The starting design was a 66-residue minibinder whose first two helices lay against a HAD-IA family hydrolase from Gulosibacter.

Target sequence: MLDLTVSGLLLDMDGTLVDSNALVEKIWQEFAHRHGLELASILEVSHGRPSIDTVREFLPDADAATHWEERNWIEAQGLASTDGVVEIPGAAEFMTRVDALGIPVSIVTSAPRDLAIKRFDAAGVPFPANAITADDITTGKPDPQPFALGAQLLGLPAGVCAAFEDSGAGLNSARGAGCAAVVVGSYDGPETIGLPRISNWDAVGLESAGEAFRVFTASEA

Starting binder: SPIVDRLKDRINTLISKLFPRLIARAGRERAERLRETIRAAYMIIDGTEDEEILRAILEALKEALR

Both helices met the target's Trp68. From helix 1, Asp9 paired with target Arg71; from helix 2, Arg39 paired with target Asp63 and Glu69, and Asp46 with target Arg56. No binder here was made or assayed; structures and outcomes alike were computed.

The first variant, N12P, replaced a helix 1 asparagine resting on target Trp68. With this mutation, predicted affinity climbed, and the variant became the current lead. Pro12 stayed on Trp68 and added a backbone hydrogen bond with target Asn72, while binder Thr13 gained a hydrogen bond to target Glu75. Proline usually disturbs helices, but here it may have favored a useful local shape.

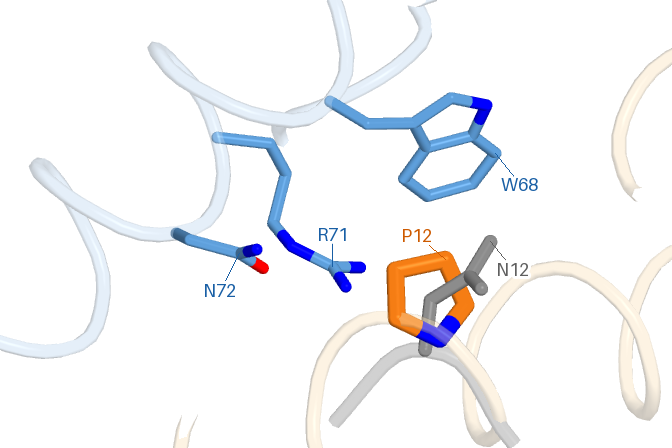
N12P beside target Trp68, Arg71 and Asn72, with the old side chain gray, the new one orange and target residues blue. Here and below, any dashes link polar atoms that lie close in one sampled model; the text goes by what most predictions agree on, which may be fewer bonds.

K8R+R35V+R55V changed one residue per helix. Lys8 and Arg55 had grazed target Trp68 and Thr138, respectively, and Arg35 had formed a salt bridge with target Glu69. The variant's affinity was estimated to be far below the current lead's. It could not be placed reliably. Losing the salt bridge may have mattered, as may adding two valines, which suit helices poorly.

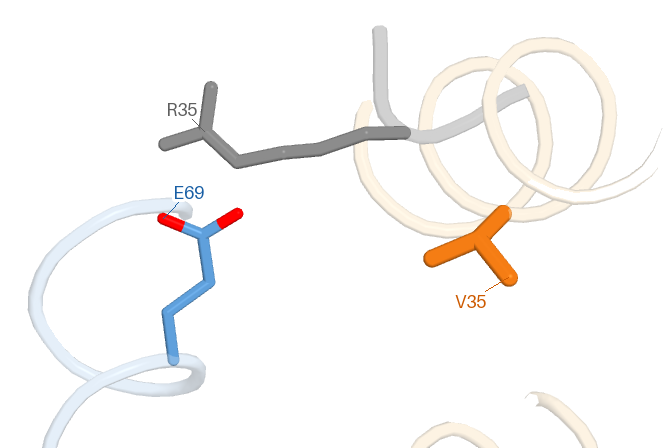
R35V near target Glu69, overlaid on the earlier pose.

In R6D+R10K+S16Y, both helix 1 arginines had lightly touched the target around Ile137, and Ser16 had rested on target Asn72. Together, the mutations weakened predicted affinity. Tyr16 reached target Ala76 as well, but Asp6 made no steady contact, Lys10 only brushed target Thr138, and binder Thr13 lost its bond to Glu75. Helix 1 seemed less well seated.

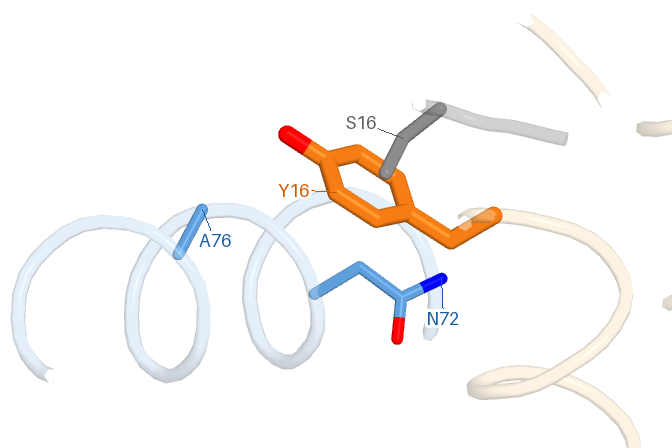
S16Y with target Asn72 and Ala76.

R6Y+R55N replaced two arginines that skimmed target Thr138, with Arg6 also reaching Ile137. With these mutations, computed affinity fell sharply. No dependable pose emerged, so contacts could not explain the drop.

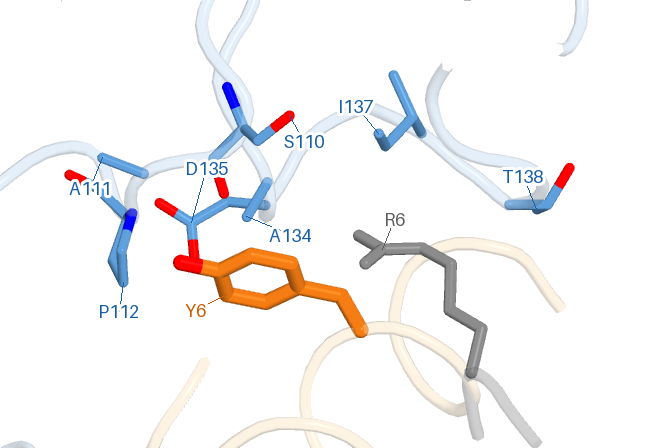
R6Y near target Asp135, Ile137 and Thr138, overlaid on the earlier pose.

R6L+D9M+S16L made three helix 1 positions hydrophobic. Arg6 had grazed the target's Ile137 loop, Ser16 had met Asn72, and Asp9 had packed against Trp68 while pairing with Arg71. Affinity was estimated to be much lower than the current lead's. The binder shifted, and although each new side chain touched the target, the bonds to Arg71 disappeared. Nonpolar contact probably could not replace that polar anchor.

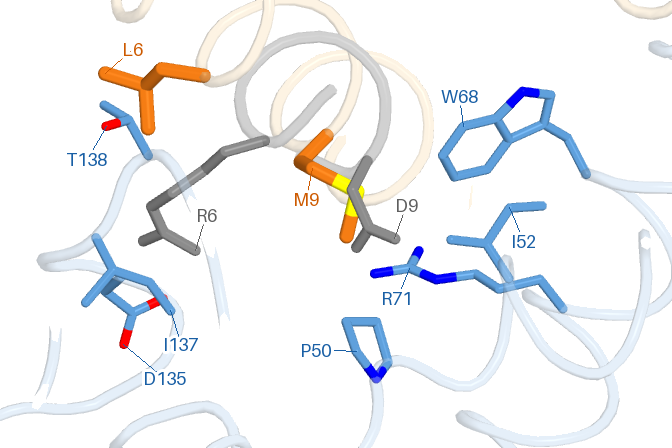
D9M and R6L with target Trp68, Arg71, Ile137 and Thr138.

R10A shortened an arginine in light contact with target Ala134, Asp135 and Ile137. This mutation alone greatly weakened predicted affinity. Ala10 had no steady partner, and binder Asp9 and Thr13 lost their holds on target Trp68 and Glu75, respectively. The long, positive side chain apparently helped position the helix.

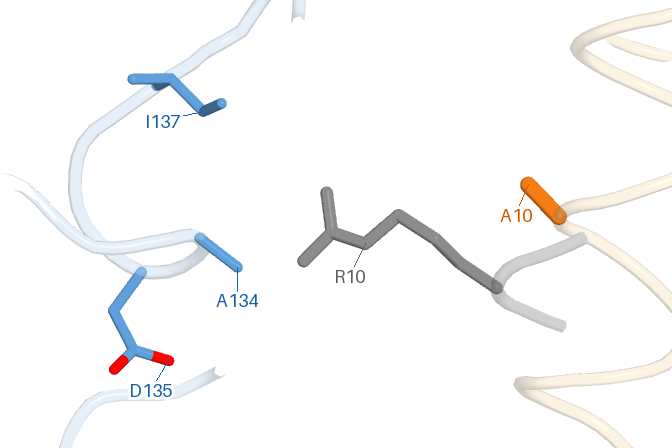
R10A with target Ala134, Asp135 and Ile137.

R6F+T13S replaced the arginine bordering target Ile137 and Thr138 and the threonine hydrogen-bonded to target Arg71 and Glu75. With this pair, modelled affinity rose, and both mutations joined N12P in the current lead. Phe6 lay along the target loop from Ile137 to Gly140, while Ser13 kept only the Glu75 bond. The flat ring plausibly covered the loop better than a flexible arginine had.

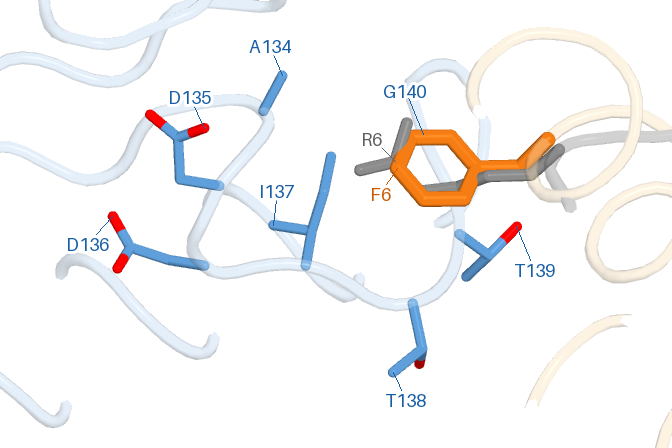
R6F with target residues Ala134 through Gly140.

D9T+D46E altered the aspartates paired with target Arg71 and Arg56; Asp46 had also hydrogen-bonded to target Trp68. The variant's estimated affinity was far below the current lead's. The pose moved and both salt bridges vanished, leaving Thr9 grazing Trp68 and Glu46 against target Ala64. Glutamate kept the charge, so its extra length may have spoiled the geometry, though its effect was not isolated.

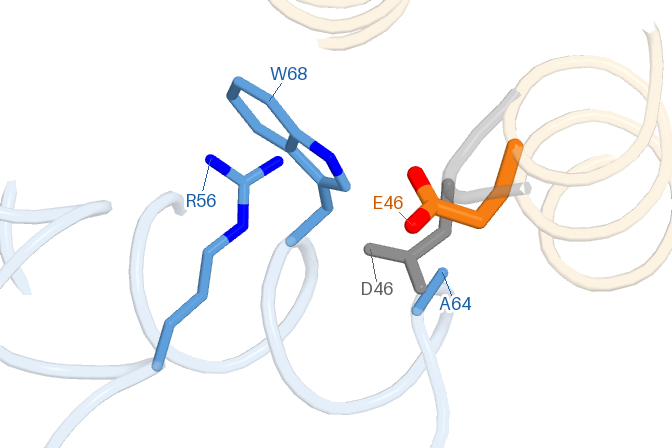
D46E with target Arg56, Ala64 and Trp68.

R10D reversed the charge of an arginine now brushing target Glu75, Pro112 and Ala134. The mutation severely reduced predicted affinity. No reliable pose was found, but repulsion from target Glu75 and Asp135 may have compounded the loss of arginine already seen with alanine.

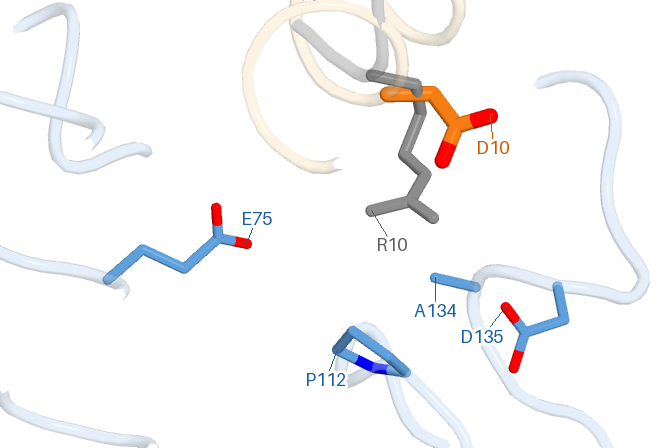
R10D near target Glu75, Pro112, Ala134 and Asp135, overlaid on the earlier pose.

S13T restored threonine where serine had bonded to target Glu75. With this reversion, expected affinity was roughly preserved, and the current lead kept Ser13. Thr13 bonded to target Arg71 as well, without evident benefit. Either small hydroxyl residue seemed to serve, which pointed to Phe6 as the source of the earlier gain.

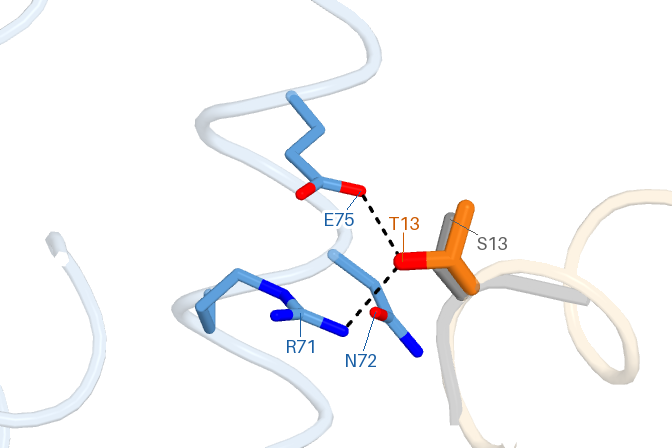
S13T with target Arg71, Asn72 and Glu75.

Y42E replaced a helix 2 tyrosine that lay against target Ala65, Trp68 and Glu69 and hydrogen-bonded to Asn72. Affinity was estimated to be far lower than the current lead's. The variant's placement was uncertain; removing a broad ring and putting negative charge beside Glu69 were both likely costs.

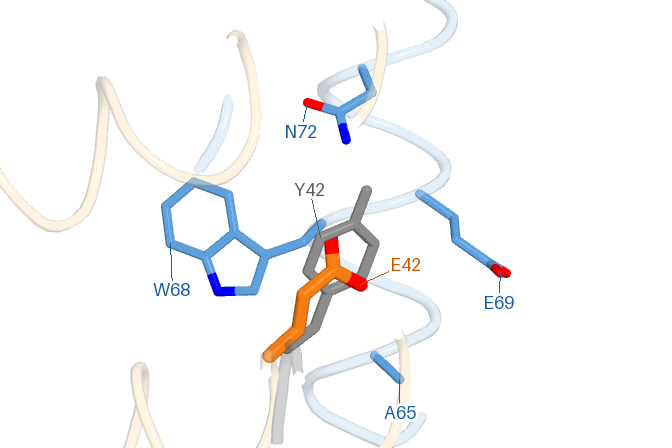
Y42E near target Ala65, Trp68, Glu69 and Asn72, overlaid on the earlier pose.

In I3T+I44V+R55K, Ile3 had skimmed target Thr139, Arg55 had skimmed target Thr138, and Ile44 had no steady target partner. The combination improved predicted affinity, and all three mutations entered the current lead. Thr3 hydrogen-bonded to Thr139, while Val44 and Lys55 made no lasting target contact. Binder Arg10 settled on target Ala134, and binder Lys17 paired with target Asp114. The new hydroxyl may have suited the polar loop, but no mutation could be credited alone.

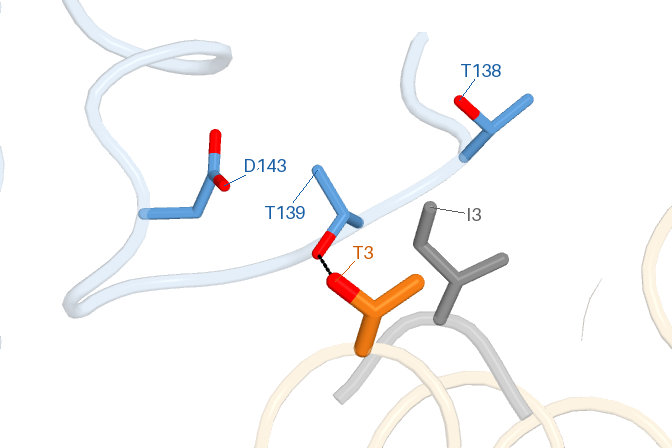
I3T with target Thr138, Thr139 and Asp143.

F6L+D9Y changed the ring covering the target loop and the aspartate holding target Trp68 and Arg71. With these mutations, predicted affinity dropped steeply. Leu6 met only target Thr139. Tyr9 reached target Pro50 and kept the backbone bond with Arg71, but lost the salt bridge and Trp68 packing. Either change could have loosened helix 1.

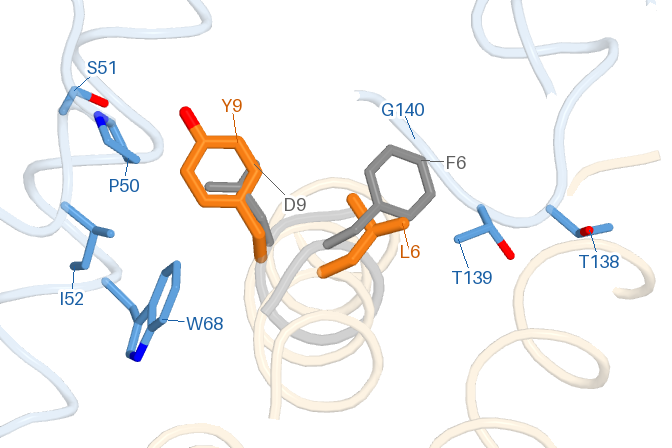
D9Y and F6L with target Pro50, Ile52, Thr138 and Thr139.

F6Q+R39M+E59S replaced the same ring, the arginine bridging target Asp63 and Glu69, and a helix 3 glutamate grazing target Thr138. The variant's computed affinity was far below the current lead's. Without a trustworthy pose, lost loop packing and lost charge pairing remained only plausible causes.

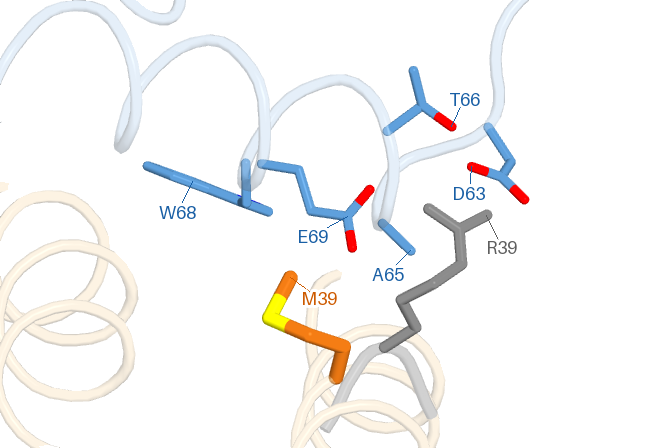
R39M near target Asp63, Thr66 and Glu69, overlaid on the earlier pose.

F6N changed only the phenylalanine spanning target Ile137 to Gly140. It greatly weakened predicted affinity. Asn6 touched just Gly140, hydrogen-bonding to its backbone. Binder Arg10 traded target Ala134 and Asp135 for Ile137 and Thr138, and binder Lys17 lost its salt bridge. The new hydrogen bonds apparently could not repay the loss of broad packing.

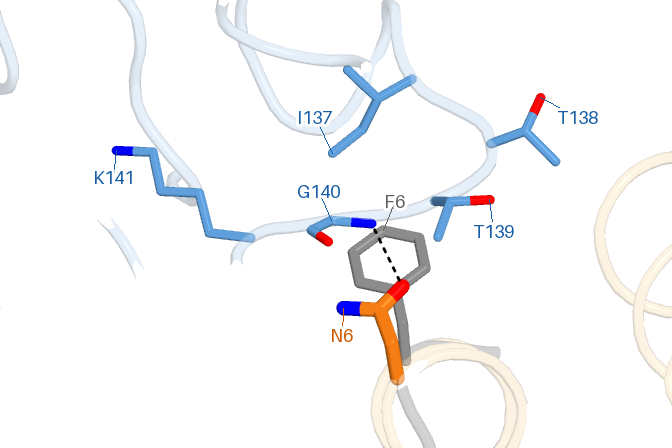
F6N with target residues Ile137 through Lys141.

The best design was therefore I3T+R6F+N12P+T13S+I44V+R55K, which had a confidently modelled interface and was predicted to bind far better than the start.

Final binder: SPTVDFLKDRIPSLISKLFPRLIARAGRERAERLRETIRAAYMVIDGTEDEEILKAILEALKEALR

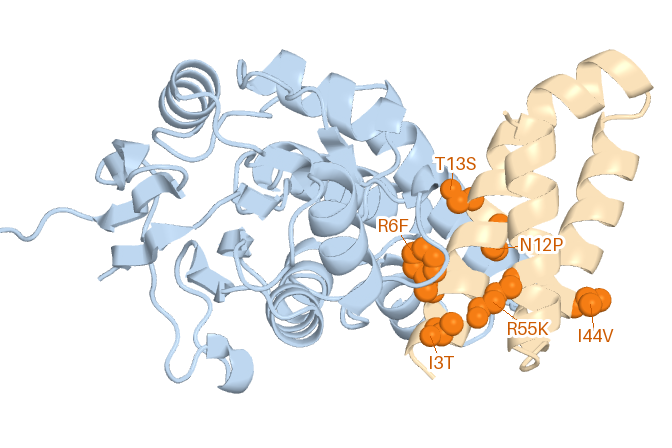
The final complex, with the target pale blue, the binder pale orange and side chains that differ from the start as orange spheres.

Overall, the predictions favored a binder that surrounded target Trp68 with Asp9, Pro12, Tyr42 and Asp46, with Met43 packed nearby. Complementary charges framed that patch: short acidic side chains at binder positions 9 and 46 faced target Arg71 and Arg56, and arginines at 35 and 39 faced the acidic surface around target Glu69. Along helix 1, the predictions favored phenylalanine at 6 to cover the loop, arginine at 10 near target Asp135 and a small hydroxyl residue at 13, with less direct support for Thr3 and Lys17. They argued against alanine or aspartate at 10, asparagine at 6 and glutamate at 42. Variants that replaced salt-bridging residues or put other side chains at 6, even tyrosine, also fared poorly, although each carried additional mutations.